Shaping a minibinder against dihydrodipicolinate reductase

How can a small helical protein cover a patch of strands and loops where greasy side chains lie beside glycines and charged groups? It must bury nonpolar surface without stranding polar atoms. That is the problem at this site on dihydrodipicolinate reductase from Aestuariivirga.

Target sequence, possibly one domain of the enzyme: MFTTRAAALRFWGVALALAALAAPAAAEKLQGAALKSFISGKRIYLAVPLGGEIPLTYRPGGVVDGSGEAAGLGRYMTPKDSGRWWVSGEKLCQKWRQWYDGKTFCFTVTKLAANKIKWVRDDGRSGVARLR

Starting binder, 67 residues: ETVFQRMAMVAQGKMSEEELKDFAEKMAAAGFEGDDGKKLSKEQHLAKLKEYIGDPKALFLFFLKNV

In silico complex, binder last:
Amino acid sequence: MFTTRAAALRFWGVALALAALAAPAAAEKLQGAALKSFISGKRIYLAVPLGGEIPLTYRPGGVVDGSGEAAGLGRYMTPKDSGRWWVSGEKLCQKWRQWYDGKTFCFTVTKLAANKIKWVRDDGRSGVARLR
Amino acid sequence: ETVFQRMAMVAQGKMSEEELKDFAEKMAAAGFEGDDGKKLSKEQHLAKLKEYIGDPKALFLFFLKNV
Repeated sequence: MFTTRAAALRFWGVALALAALAAPAAAEKLQGAALKSFISGKRIYLAVPLGGEIPLTYRPGGVVDGSGEAAGLGRYMTPKDSGRWWVSGEKLCQKWRQWYDGKTFCFTVTKLAANKIKWVRDDGRSGVARLR
Repeated sequence: ETVFQRMAMVAQGKMSEEELKDFAEKMAAAGFEGDDGKKLSKEQHLAKLKEYIGDPKALFLFFLKNV
């Protein structure tokens, strides 16, 4: 009686723990429709060197916006901007009204985990970001 | 302490010379680039930080180009 119930209950608990700890997918390069679907509607937190994050919002329909206030510059130093984003083949492209000198930049995007990406910009710079 | 708290202190003129030198050294070690895409020395970063005193927007836009 004790032996039978203990074995069954322990195995049940292990199954639930594995489901709760769904392993992050192996690194997955995103492109085309998959990249567009993944980015659309996301709030992206760009990790910056020396600590901190810059929140960006990638809206459906190709608008991206951001605020320095959301990055923690305080209410007195609140640079804001908006731009457009689109997917061109393998790359996420964006052009801001003022940020990045208004220039178009494109990135490859690799999914590192459910809520984490690596980006590589055309000029070879790279970084990470988390998503909401 | 985030980099944005340091940036705010620079822009408000609240960093000592030694704090500015330390920040410039960390920016150089992190490989921050100038407007032309070339890596800047510690001395060049120090000069850039001093240039941005009183100009928080320009300092933020400079940092942003590196991400």

All structures and outcomes here are computed, reflecting predicted interface quality with no experiment behind them. Each trial edits the best design so far, called the parent, and is compared with it.

1. T2N+K57E changes the binder's Thr2, a loop residue against target Gly52, and Lys57 in helix 4, hydrogen-bonded to target Gln98. Computed binding is about the same, and the parent stays. Both new residues only graze the target, suggesting that neither original contact is essential here.

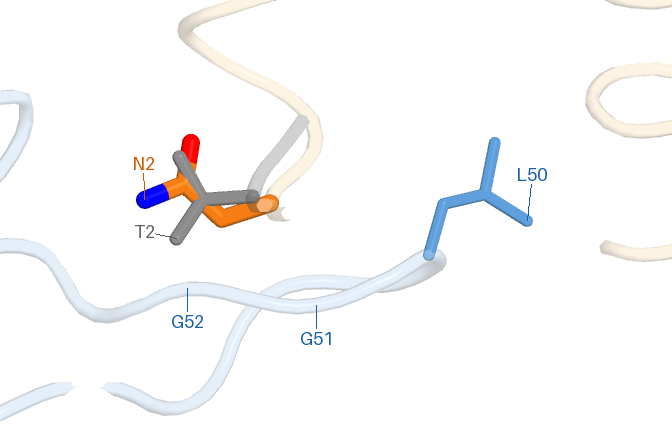
T2N is shown near target Leu50, Gly51 and Gly52, with the old side chain gray, the new one orange and target residues blue. These views use one predicted model apiece and draw its polar contacts as dashes; some don't hold up in repeat predictions, and the text doesn't count them.

2. V3L lengthens Val3 in helix 1, which touches target Leu50 and shares a backbone hydrogen bond with Gly51. The predicted effect is neutral, and the edit is dropped. Leucine adds contact with target Val48 and a backbone bond to Leu50, so more contacts need not mean a better design.

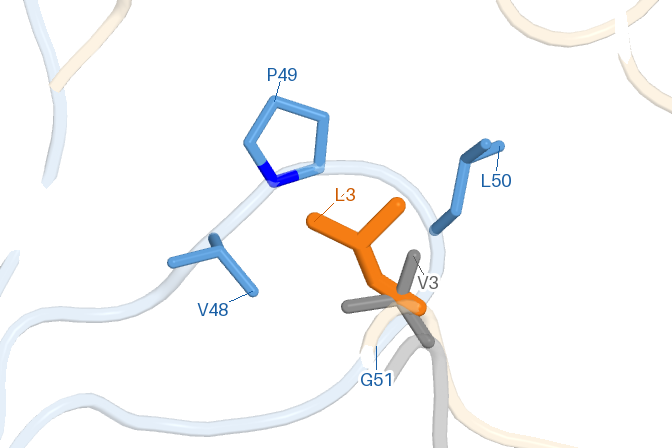
V3L is shown beside target Val48 through Gly51.

3. V3T+L61I puts a hydroxyl at that same position and reshapes Leu61 in helix 4, which rests on target Trp99. Predicted binding is weaker. Thr3 hydrogen-bonds to the target backbone from Pro49 to Gly51, but Ile61 leaves Trp99 and binder Lys57 loses its bond. The new bonds may not repay these losses.

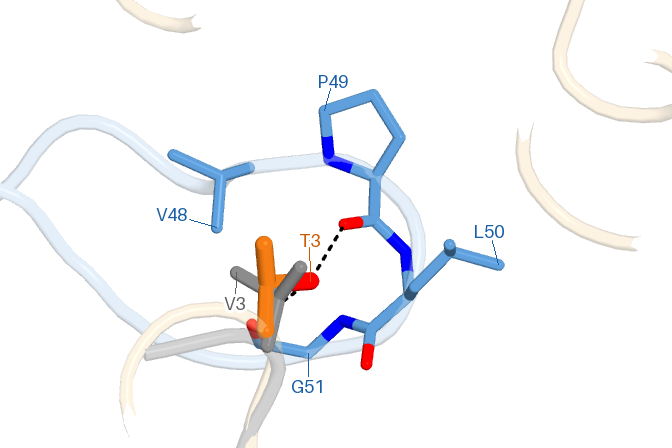
V3T appears with target Val48, Pro49, Leu50 and Gly51.

4. P56F replaces Pro56 in helix 4, which lies against target Met77. The calculation favors it, and it enters the parent. Phe56 reaches target Leu73, Tyr76 and Pro79, while binder Phe63 picks up target Pro49. The broad ring probably covers this nonpolar loop more fully than proline can.

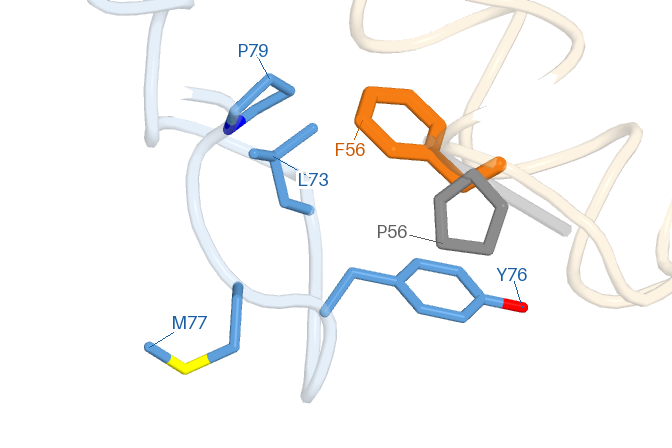
P56F is shown among target Leu73, Tyr76, Met77 and Pro79.

5. F23N+N66K alters Phe23 in helix 2, touching target Leu50, and Asn66 in helix 4, hydrogen-bonded to target Arg125. Computed binding goes down sharply. Asn23 still meets Leu50, while Lys66 brings a positive charge near Arg125. Repulsion and poorer nonpolar burial are both plausible causes.

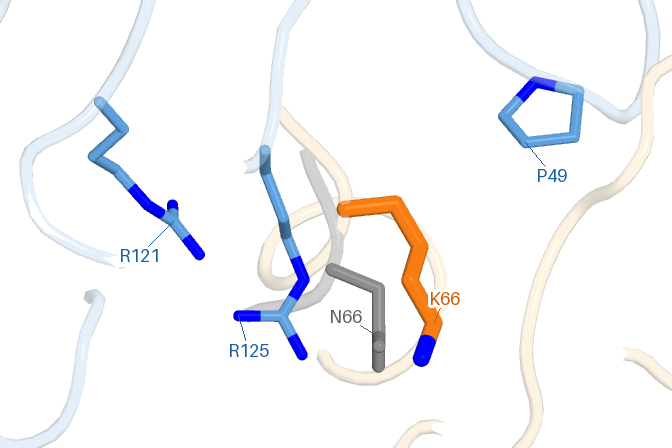
N66K is drawn with target Pro49, Arg121 and Arg125.

6. F4I+F32L trims two binder rings: Phe4 in helix 1, against target Val48, Gly52, Ile54 and Glu69, and the loop residue Phe32, against target Pro49. The predicted effect is positive, and both edits carry forward. Ile4 touches target Thr78, Leu32 keeps Pro49, and binder Ala8 and Phe60 gain target Tyr76 and Ile54, respectively. Less bulk may let neighbors settle, though neither edit can be credited alone.

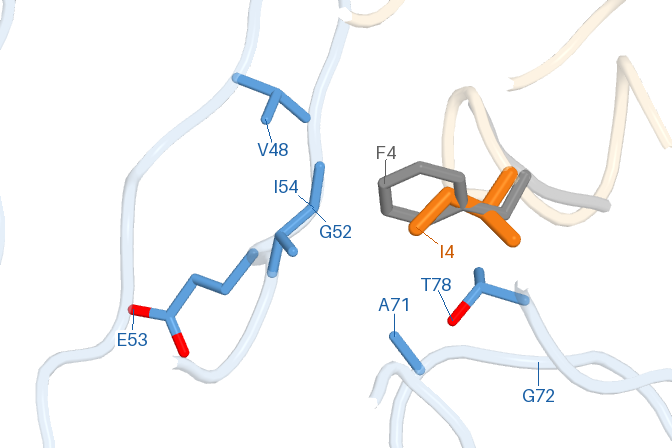
F4I appears with target residues including Val48, Gly52, Ile54 and Thr78.

7. A8V+K57S enlarges Ala8 in helix 1, beside target Tyr76, and shortens binder Lys57, which meets target Pro79 and Gln98. The calculation disfavors the pair. Val8 touches target Leu73 instead, and Ser57 finds no lasting partner. Binder Ile4 and Phe60 both lose target Thr78, so disturbed packing may contribute.

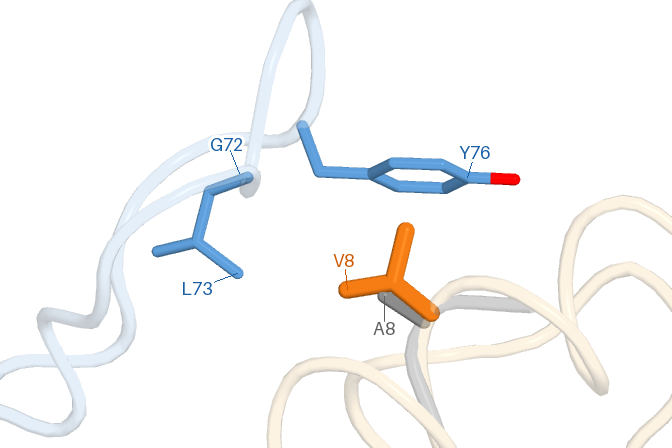
A8V is shown near target Gly72, Leu73 and Tyr76.

8. K57R+F60I changes that lysine and its helix 4 neighbor Phe60, which sits among target Ile54, Thr78, Pro79 and Trp99. Computed binding goes down. Arg57 preserves the lysine's contacts, but Ile60 misses Ile54 and Trp99, and binder Leu61 and Leu64 each lose an aromatic partner. Thinner packing along this helix is the likely cost.

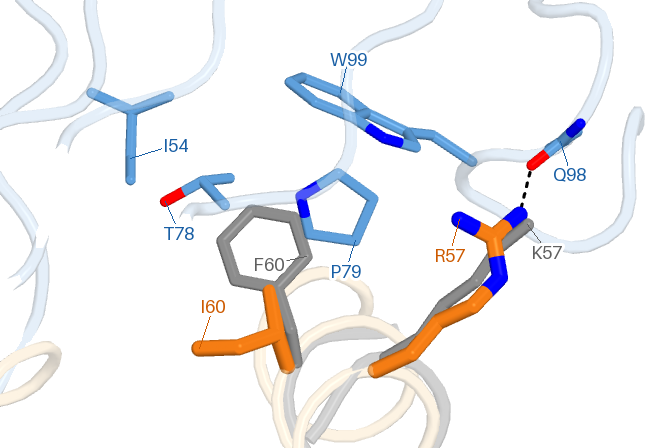
K57R+F60I is drawn with target Ile54, Thr78, Pro79, Gln98 and Trp99.

9. F60K, alone, puts a charged side chain where that ring meets the same four target residues. Predicted binding is far weaker. The binder can no longer be placed reliably, so new contacts cannot be read. Presumably this mostly nonpolar cluster cannot compensate lysine for the water it would shed.

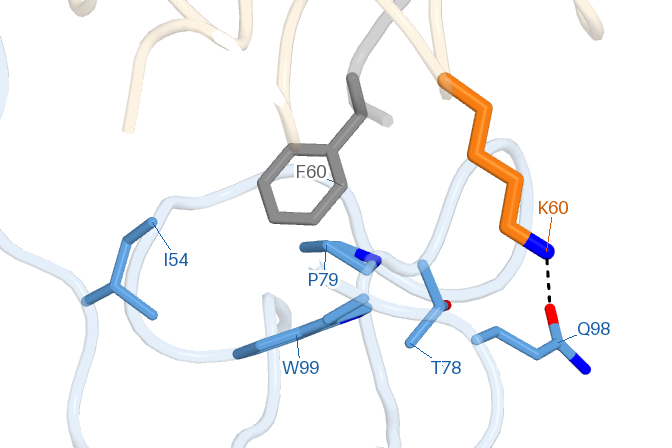
F60K is shown with target Ile54, Thr78, Pro79, Gln98 and Trp99.

10. T2I+Q12W makes two binder positions greasier: Thr2, on target Gly52, and Gln12 in helix 1, on target Tyr76. The predicted effect is negative. The binder shifts, with Ile2 just brushing target Gly51 and Trp12 lying on Met77. Binder Ala8 also leaves Tyr76, hinting that the added bulk displaces helix 1.

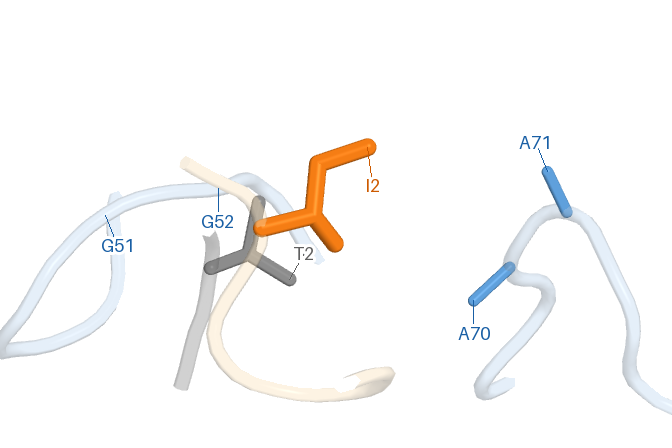
T2I appears near target Gly51, Gly52, Ala70 and Ala71.

11. K65Y+V67F edits the binder's C-terminal end. Lys65 forms a salt bridge with target Asp101, Val67 nestles against target Leu46, Val48 and Trp119, and both hydrogen-bond through their backbones to target Arg121. The calculation strongly disfavors the pair. No trustworthy arrangement emerges; the missing charge pair or crowding at position 67 could be responsible.

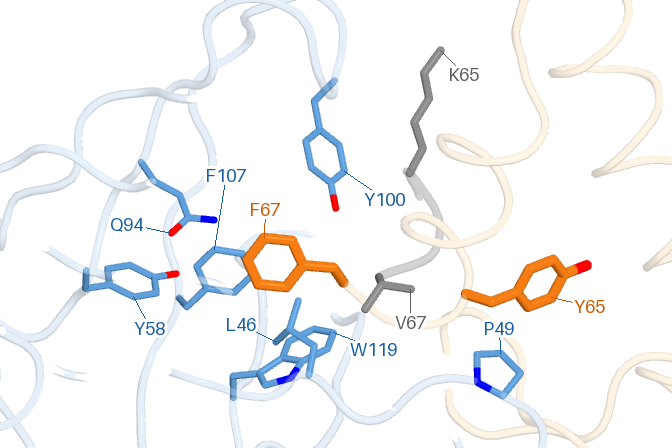
K65Y+V67F is shown with target residues including Leu46, Pro49, Tyr100 and Trp119.

12. E1Q+T2N edits the binder's N-terminal loop, where Glu1 grazes target Leu50 and Thr2 rests on Gly52. Computed binding goes up, giving a new parent. Gln1 has no stable partner and Asn2 keeps Gly52, so the contacts do not explain the gain. Removing a negative charge might help, but T2N has only been tried alongside other edits, leaving its share unknown.

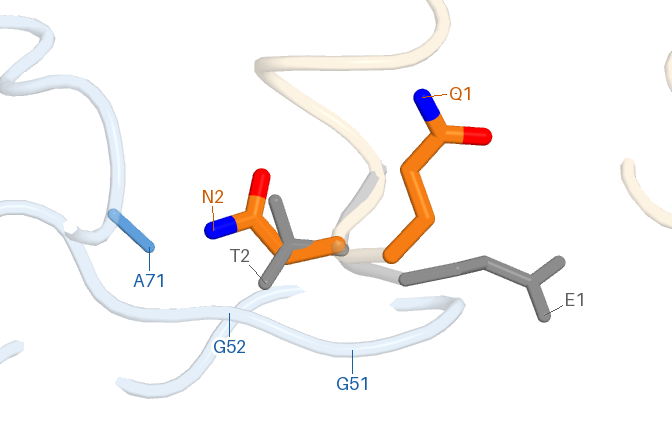
E1Q+T2N is drawn beside target Gly51, Gly52 and Ala71.

13. F56V+N66D shrinks binder Phe56, now on target Pro79, and gives a negative charge to Asn66, which lightly touches target Arg125. Predicted binding is much weaker. The binder moves, Val56 scarcely reaches target Leu73, and Asp66 forms no salt bridge. Losing the ring is a likely cause, although the aspartate may share the blame.

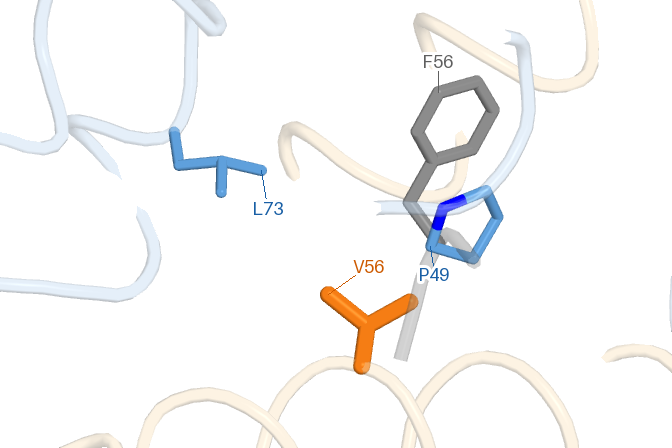
F56V is shown near target Pro49 and Leu73, with the old binder laid onto the new pose.

14. L64Y+V67I enlarges Leu64 in helix 4, against target Trp99 and Tyr100, and terminal Val67, against target Leu46, Val48, Pro49 and Trp119. The predicted effect is strongly negative. The binder's placement becomes uncertain. As in trial 11, a snug site may be overfilled, but neither trial isolates position 67.

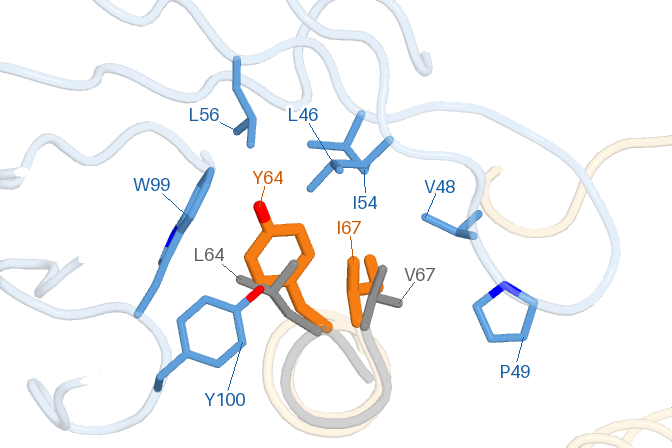
L64Y+V67I appears with target residues including Leu46, Val48, Trp99 and Tyr100.

15. I4E+E33L adds a charge at binder Ile4, which skims target Glu53, Ile54, Gly68 and Glu69, and removes one at Glu33, a loop residue salt-bridged to target Arg125. Computed binding drops steeply. In a shifted complex, Glu4 touches target Ala70 and Leu33 makes no persistent contact. The broken bridge and repulsion from the target's glutamates may both matter.

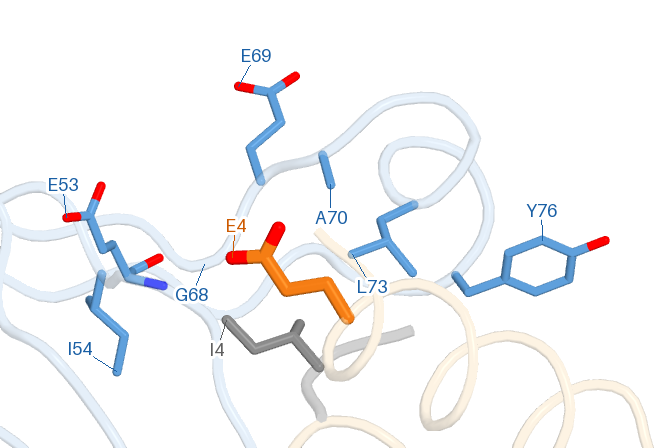
I4E is shown among target residues including Glu53, Ile54, Glu69 and Ala70.

16. F56P restores the binder's original proline in place of the ring on target Pro79. The calculation disfavors it heavily. Pro56 returns to target Met77. This single edit mirrors trial 4, supporting the idea that the ring's reach across the loop still matters after the intervening changes.

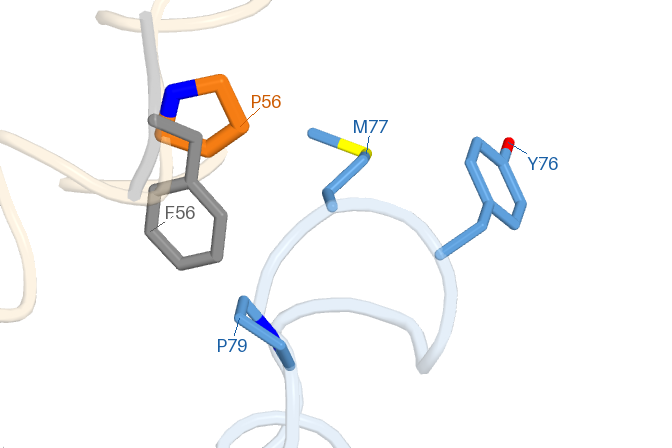
F56P is drawn with target Tyr76, Met77 and Pro79.

The best design is the parent from trial 12, carrying E1Q+T2N+F4I+F32L+P56F. Its predicted binding is far stronger than the starting design's, and its interface is modelled with confidence.

Final sequence: QNVIQRMAMVAQGKMSEEELKDFAEKMAAAGLEGDDGKKLSKEQHLAKLKEYIGDFKALFLFFLKNV

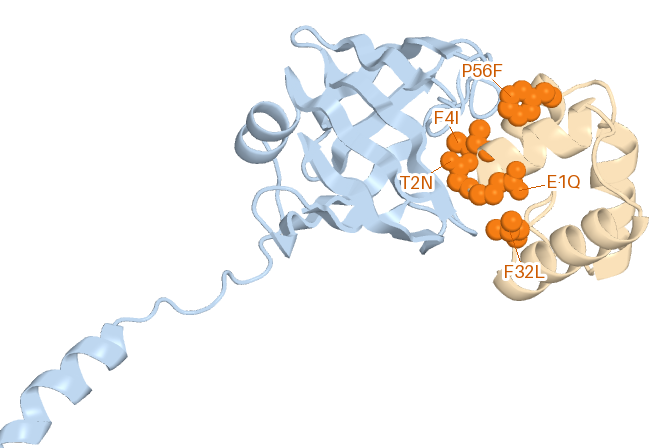
The final complex shows the target in pale blue and the binder in pale orange, with side chains that differ from the start as orange spheres.

For this target, the predictions favor a nonpolar face on binder helix 4. The firmest evidence supports Phe56 on target Pro79 and Phe60 among target Ile54, Pro79 and Trp99. Binder Leu61 and Leu64 extend that face over the target's aromatic loop, and a compact Val67 meets its strands. Binder Val3 and Phe23 help cover target Leu50, while aliphatic residues at positions 4 and 32 are jointly favored over rings.

Around this core, the favored designs keep two salt bridges, binder Glu33 to target Arg125 and binder Lys65 to target Asp101. The predictions argue against proline at binder position 56 and lysine at 60. Less certainly, because the edits come in pairs, they discourage extra bulk at 64 and 67, positive charge at 66 and negative charge at 4.